# A Nanobody Against a Response Regulator Domain

A protein surface that mixes hydrophobic side chains with exposed backbone poses a double problem: a binder must cover the former while replacing any hydrogen bonds to water that it strips from the latter. The site studied here, on a response regulatory domain-containing protein, presented that mixture across helices, strands and loops.

Target sequence: MKVLIVQHDQTLARLWGRHLKSRGAEVRVASGQEAATRVMLEEQIDVIVLDLMLAEGSALAVADFASYRQPHCRVVFVTDTAVFSDGSIFRHCGNACAYLPSATAPADLVAMVEHYGAHCAP

Starting nanobody: QVQLVESGGGLVQAGGSLRLSCAASGFTLRFALVYWYRQAPGKEREWVAAINVLVGATEYADSVKGRFTISRDNAKNTVYLQMNSLKPEDTAVYYCYVVDFGEYWGQGTQVTVSA

Predicted complex (target, then binder):
């Protein structure tokens, strides 16, 4: 399973990356929209762990790019739960499948990623 | 086959309580986002409560805070909405809305609160 982490906080990206790698995932890290789209042009990605608040670019643009270039790729957004409290954002992102709070324990993030990575449709 | 079944609706006096259930079959709710919505006659469907089942985080609409509690039972693959101190304005059809690999709506359960 290949996972792309899109996160500007390098400490958090490294923490998530270590836990995912310990479960056998191949991990790529991008700090913003430009780097994330570049990775997706070069490699097949099964799951994107995508911070909604990027320092460079737009998280929704990354998700849209993935939907066109890698339509079986699933997106797990990371943000505060209050932003997604009524679920309306799912009407904008067809490949989005989950949201996690920023402070989610790494074990729960890994379980979420494994769930959506194992159920990727062809 | 994916199914969501709401239950627990009924007629109750103002100040009373009801517990709604949203039971899933054909997939696990463990990783899902589960929302309760309601729709009163002649009104638009409105959000009531949400739970991120994996982490247990909850959110509530202002109109129900302190009166309603959303919870989960992973062993029964079910999410609950405990409704206390019910008011006539809570009268509506209550819907379970689930986000996982797609969006799923339940059939709805009627809640009627008499004065």
């Amino acid at each position: 399973m290949k996972v792309l982490i899109v996160q500007h906080d390098q400490t958090l990206a490294r923490l998530w990356g270590r836990h995912l790698k310990s479960r056998g995932a191949e991990v790529r890290v991008a700090s913003g929209q430009e780097a994330a789209t570049r990775v997706m042009l070069e490699e097949q990605i099964d799951v994107i762990v995508l911070d909604l608040m990027l320092a460079e670019g737009s998280a929704l643009a990354v998700a849209d790019f993935a939907s066109y270039r890698q339509p079986h790729c699933r997106v797990v957004f990371v943000t505060d739960t209050a932003v997604f409290s009524d679920g309306s954002i799912f009407r904008h992102c067809g490949n989005a499948c989950a949201y996690l709070p920023s402070a989610t324990a790494p074990a729960d993030l890994v379980a979420m990623v494994e769930h959506y990575g194992a159920h990727c449709a062809p | 086959q994916v199914q969501l079944v709401e239950s627990g609706g009924g007629l109750v006096q103002a100040g009373g309580s009801l517990r709604l259930s949203c039971a899933a079959s054909g997939f696990t709710l463990r990783f899902a986002l589960v929302y309760w919505y309601r729709q009163a006659p002649g009104k638009e469907r409105e959000w009531v409560a949400a739970i991120n089942v994996l982490v247990g985080a909850t959110e509530y609409a202002d109109s129900v805070k302190g009166r309603f509690t959303i919870s989960r039972d992973n062993a029964k693959n079910t999410v609950y909405l405990q409704m206390n101190s019910l008011k006539p304005e809570d009268t509506a059809v209550y819907y379970c809305y689930v986000v996982d690999f797609g969006e799923y709506w339940g059939q709805g359960t009627q809640v009627t609160v008499s004065a």

Every structure and effect on binding described here was computed, not measured. Numbering is sequential along each chain and follows no antibody scheme.

Initially, binder Phe31, Leu54, Asp100 and Phe101 lay along the target helix bearing Met112, His115 and Tyr116. Binder Leu33 and Val99 met target Phe90, while binder Tyr35, Tyr37 and Trp47 faced the target's Ser85–Gly87 loop. Each mutant was made from, and compared with, the incumbent, the best design so far.

## E59Y

E59Y, in CDR2, ranked about level with the incumbent and was not kept. Glutamate had rested against target Ser85; tyrosine preserved that contact and reached target Tyr99, while binder Tyr35 gained target Phe90. The added aromatic contacts brought no clear predicted benefit.

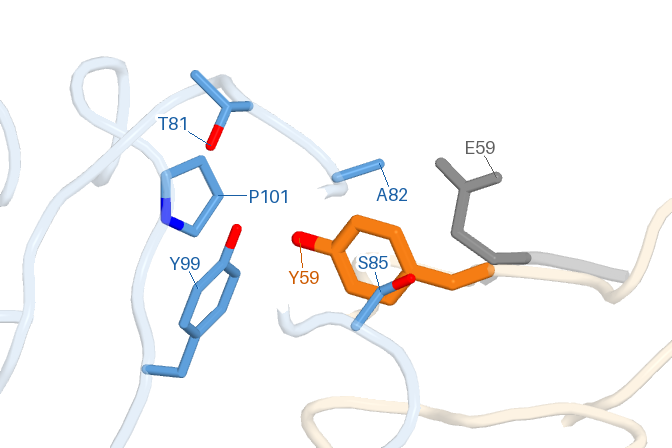
E59Y near target Ser85 and Tyr99, with the old side chain gray, the new one orange and target residues blue. In every panel, a dashed line is a polar contact in that particular model; the text follows the consensus of the predictions, so the two can differ.

## F31P

The CDR1 substitution F31P ranked far lower and was discarded. Phenylalanine had covered target Ala111, Met112 and His115, whereas the mutant could not be placed reliably. Proline lacks the ring's reach and constrains the backbone, and either effect could have mattered.

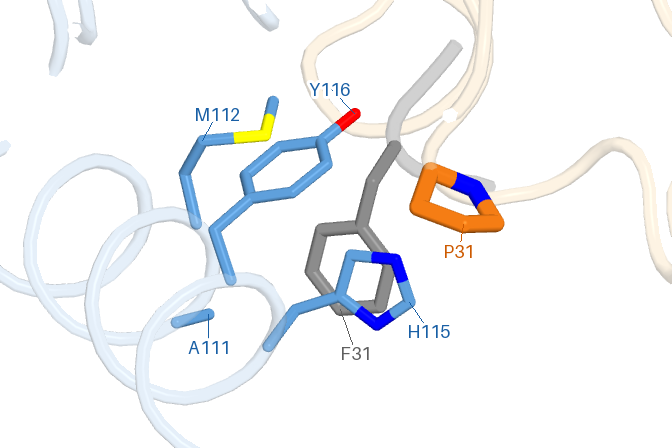
F31P beside target Ala111, Met112 and His115.

## F31L, L54Y and Y97N

Combining F31L, L54Y and Y97N gave a far lower rank, so the incumbent stayed. Binder Phe31 and Leu54 had shared target Met112, and Tyr97 in CDR3 had grazed target Gly87 and Phe90. No dependable complex emerged, and with all three CDRs altered, no single substitution could be blamed.

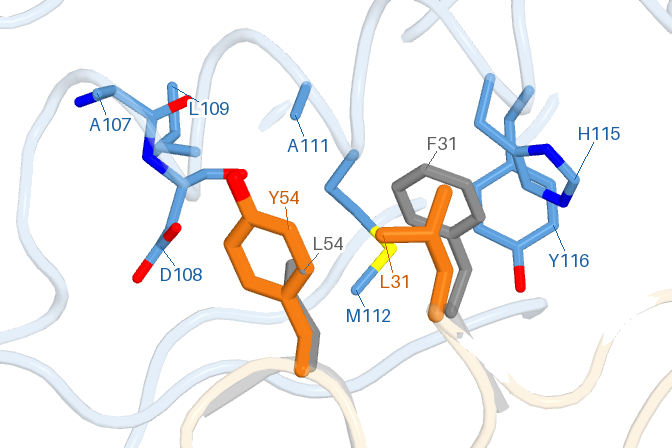
F31L and L54Y, laid onto the incumbent's pose, near target Asp108, Met112 and His115.

## A50L, N52T and L54Y

The CDR2 mutant carrying A50L, N52T and L54Y ranked far lower and was dropped. Binder Asn52 had hydrogen-bonded to the backbone of target Tyr99, while Ala50 skimmed target Ser85 and Leu54 met target Asp108 and Met112. Crowding or loss of that bond was plausible, but the new arrangement was too uncertain to tell.

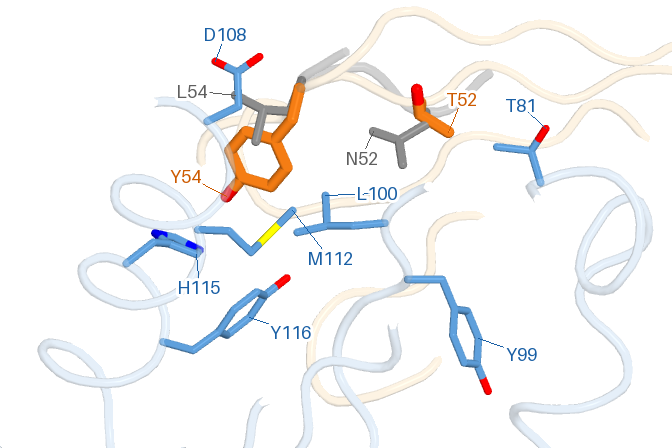
L54Y and N52T, superimposed on the incumbent's pose, near target Tyr99, Asp108 and Met112.

## E103V

E103V, in CDR3, left the rank essentially unchanged and was not adopted. Valine settled against target Phe90, which glutamate had only brushed, and binder Tyr97 gained a hydrogen bond to the backbone of target Gly87. Binder Val55, however, lost target Pro101, perhaps offsetting those gains.

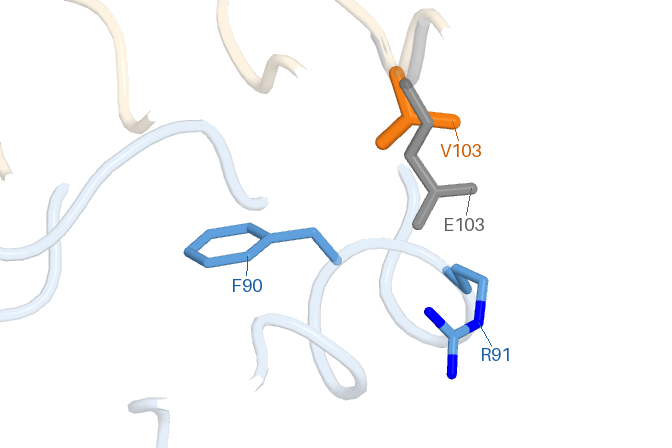
E103V beside target Phe90 and Arg91.

## F31Y, Y97H and F101S

With F31Y, Y97H and F101S, the mutant ranked far below the incumbent, which remained. Both phenylalanines had touched target His115, and binder Tyr97 had lain near target Phe90. Adding a hydroxyl to one phenylalanine and removing the other's ring may have spoiled the hydrophobic cover over the helix, although no trustworthy model was available to show it.

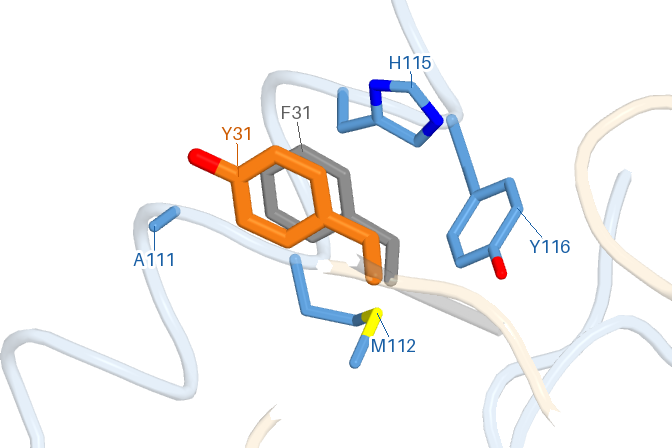
F31Y near target Met112, His115 and Tyr116.

## F31G, L33I and E103Y

F31G, L33I and E103Y together ranked far lower and were set aside. Glycine removed the ring facing target Met112, isoleucine moved the branch of the side chain meeting target Phe90 and Tyr99, and tyrosine enlarged a marginal neighbour of that same Phe90. The binding geometry was unresolved, as was each substitution's share of the loss.

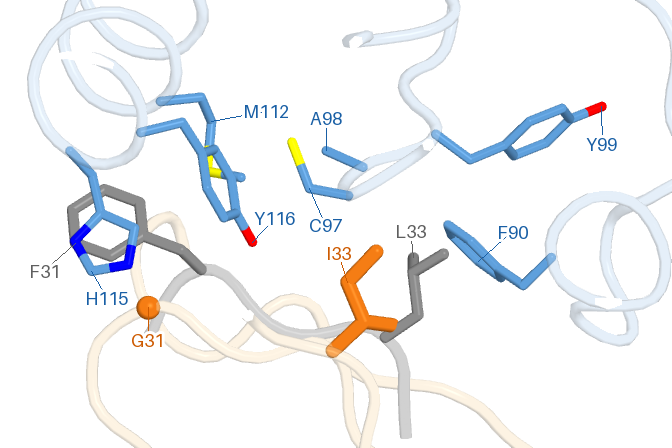
F31G and L33I with target Phe90, Tyr99, Met112 and His115.

## L54F, A57G and F101A

The mutant bearing L54F, A57G and F101A ranked lower and was not retained. Binder Phe54 kept leucine's contacts with target Asp108 and Met112, and position 57 had no stable partner before or after. Binder Ala101 still reached target Tyr116 and His119 but lost His115. That loss may have outweighed gains elsewhere, including a hydrogen bond from binder Tyr37 to target Arg91.

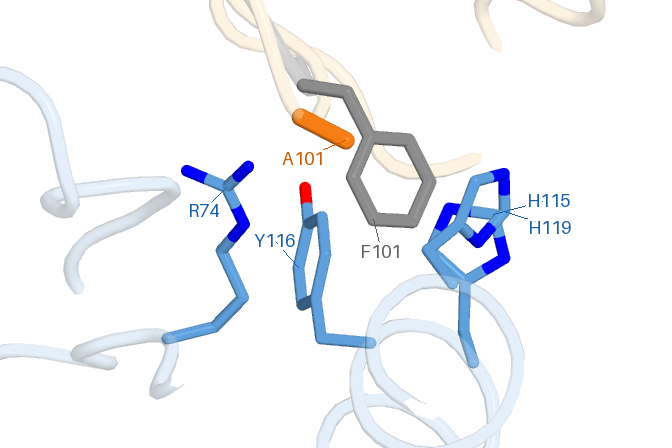
F101A near target His115, Tyr116 and His119.

## F31N

On its own, F31N ranked far lower, leaving the incumbent in place. A small polar amide replaced the ring lying across target Ala111, Met112 and His115, and no reliable orientation was found. Because asparagine lacks proline's backbone restriction, the result suggested that the hydrophobic side chain itself mattered.

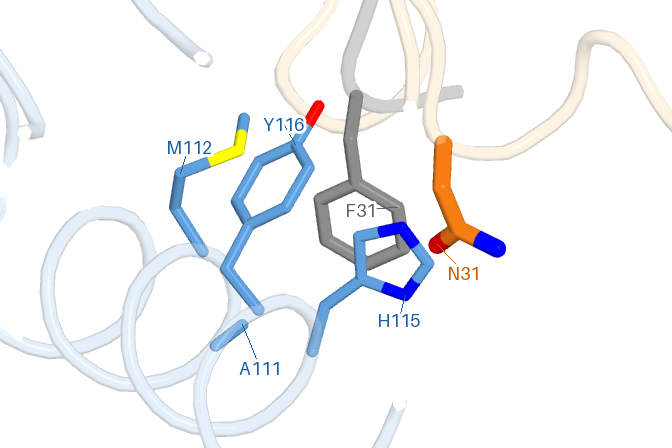
F31N facing target Ala111, Met112 and His115.

## R30S and F31M

Pairing R30S with F31M in CDR1 lowered the rank, and neither was kept. Methionine preserved phenylalanine's contacts with target Ala111, Met112 and His115. Serine gave up arginine's faint touch on target Ala111, and binder Val55 lost target Pro101. A flexible hydrophobic chain may have been only a partial substitute for the ring, though R30S could also have contributed.

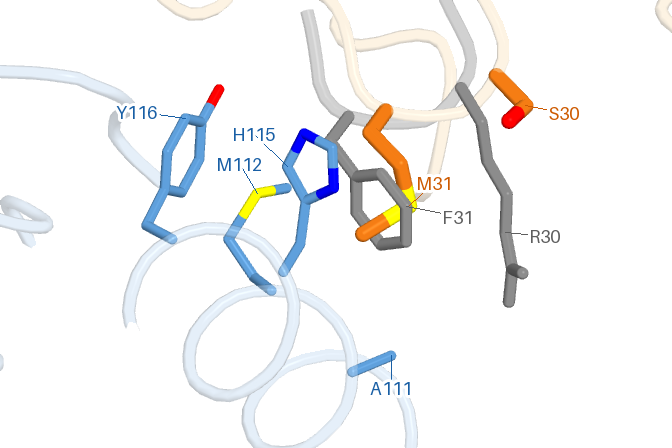
F31M and R30S near target Ala111, Met112 and His115.

## L33R, V99I and D100K

L33R, V99I and D100K produced a mutant that ranked far lower and was rejected. Binder Leu33 and Val99 had flanked target Phe90, while binder Asp100 hydrogen-bonded to target His115 and Tyr116. Long, positively charged side chains may have suited these surroundings poorly, but without a credible complex this remained conjecture.

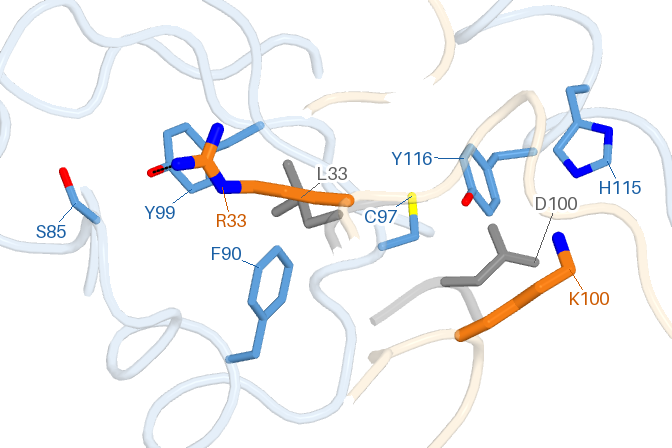
L33R and D100K with target Phe90, Tyr99, His115 and Tyr116.

## L33Q

The CDR1 substitution L33Q ranked higher, and this mutant became the incumbent. Leucine had leaned on target Phe90 and Tyr99. Glutamine kept target Phe90, added Ala98 and hydrogen-bonded to the backbone of Tyr99. Binder Asn52 gave up its own bond to that backbone and met target Leu100.

Nearby, binder Tyr35 and Val99 gained target Phe90 and Cys97, respectively, while binder Val55 lost target Pro101. Glutamine probably suited the position because its methylenes could lie against a ring while its amide satisfied the target strand.

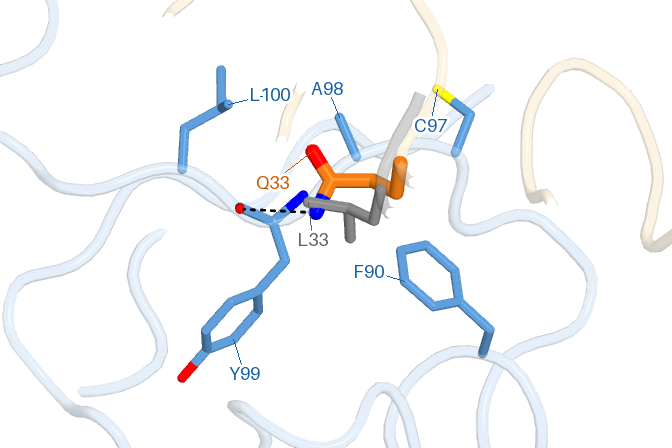
L33Q beside target Phe90, Ala98 and Tyr99.

## V55K, D100F and F101A

Adding V55K, D100F and F101A sent the rank far lower, and none was carried forward. Binder Asp100 had hydrogen-bonded to target His115 and Tyr116; binder Phe101 had touched both, along with target Arg74 and Ala121. Binder Val55 had been peripheral. The mutant had no convincing placement, possibly because CDR3 had lost a hydrogen-bonding carboxylate and the ring beside it.

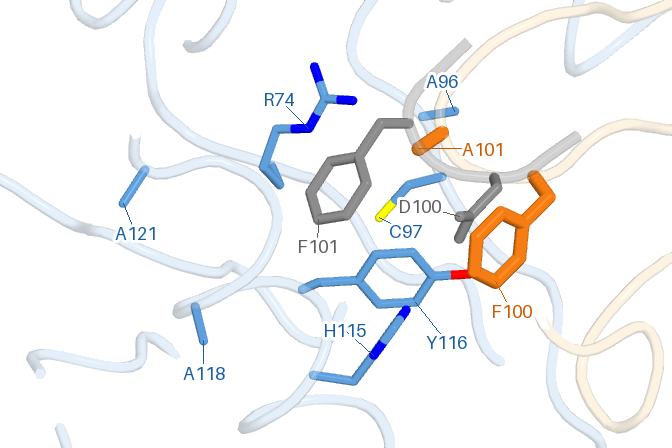
F101A and D100F near target Arg74, His115 and Tyr116.

## A57S and V99R

A57S with V99R ranked higher, and both joined L33Q in the incumbent. Serine, like alanine in the preceding incumbent, touched target Pro101. Arginine lost valine's contact with target Cys97 but retained Phe90 and hydrogen-bonded to the backbone of target Gly94 and Ala96. Its aliphatic stem and guanidinium tip suited a ring bordered by loop carbonyls, making V99R the likelier contributor, although it was never tested alone.

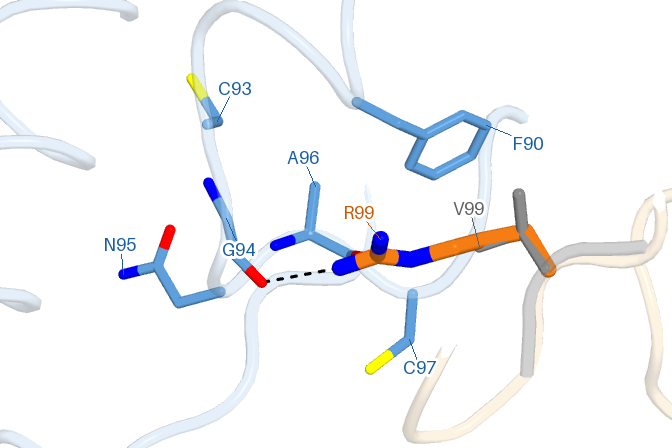
V99R beside target Phe90, Gly94 and Ala96.

## Y35D, E59G and R99W

The combination of Y35D, E59G and R99W ranked far lower and was discarded. Binder Tyr35 had covered target Asp86, Gly87 and Phe90; aspartate only grazed target Phe84 and the like-charged Asp86. Glycine removed glutamate's hydrogen bond to target Ser85. Tryptophan still met target Phe90 and bonded to the backbone of Ala96, but no longer to that of Gly94. The nanobody shifted, and its Gln33 lost the bond to the target Tyr99 backbone, suggesting a widespread disruption.

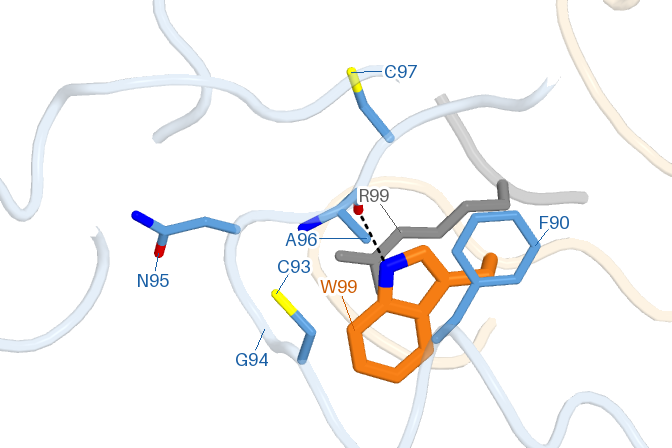
R99W near target Phe90, Gly94 and Ala96.

## L29I, T58P and G102E

Together, L29I, T58P and G102E ranked higher and entered the incumbent. None of these positions, one in each CDR, had a persistent target contact before or after, and binder Glu59 even lost some packing against target Ser85. The contacts did not explain the gain; an indirect effect on loop shape was possible.

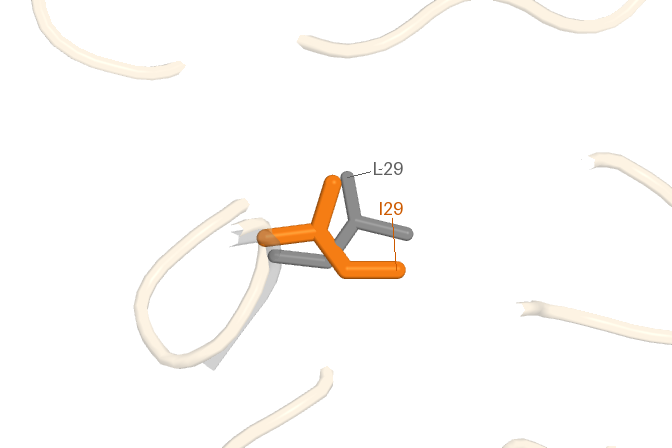
L29I, with no target residue close enough to be drawn.

## V55L and R99N

V55L and R99N gave a far lower rank, and the incumbent stood. Leucine exchanged valine's contacts with target Leu100 and Thr104 for Asp108. Asparagine still touched target Phe90 but lacked arginine's bonds to the backbone of target Gly94 and Ala96, presumably being too short. Binder Gln33 also lost target Phe90 and Ala98, and binder Asn52 lost target Leu100. Either substitution could have contributed.

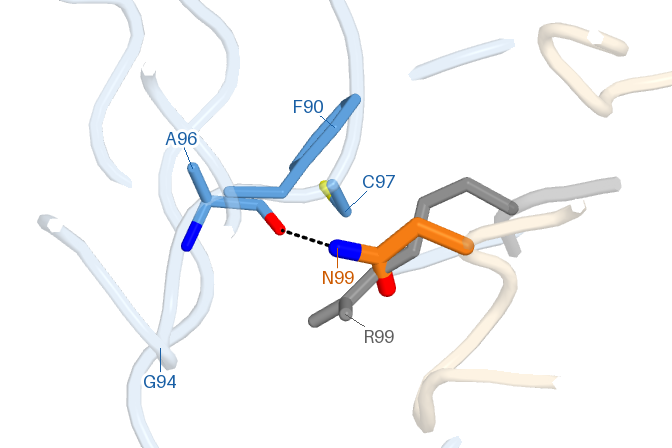
R99N with target Phe90, Gly94, Ala96 and Cys97.

## The final design and what the site favored

The best design carried L29I, L33Q, A57S, T58P, V99R and G102E. It ranked far higher than the starting nanobody, and its interface was predicted with confidence.

Final sequence: QVQLVESGGGLVQAGGSLRLSCAASGFTIRFAQVYWYRQAPGKEREWVAAINVLVGSPEYADSVKGRFTISRDNAKNTVYLQMNSLKPEDTAVYYCYVRDFEEYWGQGTQVTVSA

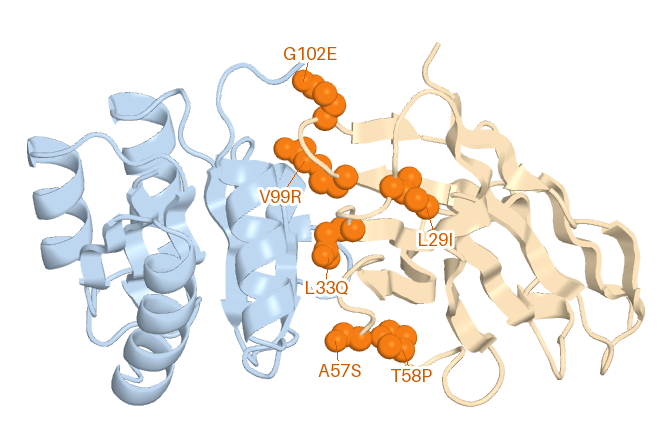
The final complex, with the target pale blue, the binder pale orange and side chains that differ from the start as orange spheres.

The predictions favored hydrophobic cover over the target helix bearing Met112, His115 and Tyr116. Binder Phe31 was the clearest case, since every mutant replacing it ranked lower. Binder Leu54, Asp100 and Phe101 completed that face, though they were changed only in combinations.

Around target Phe90, the predictions favored long polar side chains able to touch the ring and reach the backbone: binder Gln33 toward target Tyr99 and, less certainly, binder Arg99 toward target Gly94 and Ala96, despite the nearby positive charge of target Arg74. The target's Ser85–Gly87 loop was met by the binder's aromatic Tyr35, Tyr37 and Trp47, with Glu59 supplying a hydrogen bond.

Extra hydrophobic contact at binder positions 59 and 103 brought no clear predicted gain. The predictions argued against proline or small polar residues at position 31 and, more tentatively, against stripping the rings from positions 35 and 101, replacing Asp100, or shortening Arg99.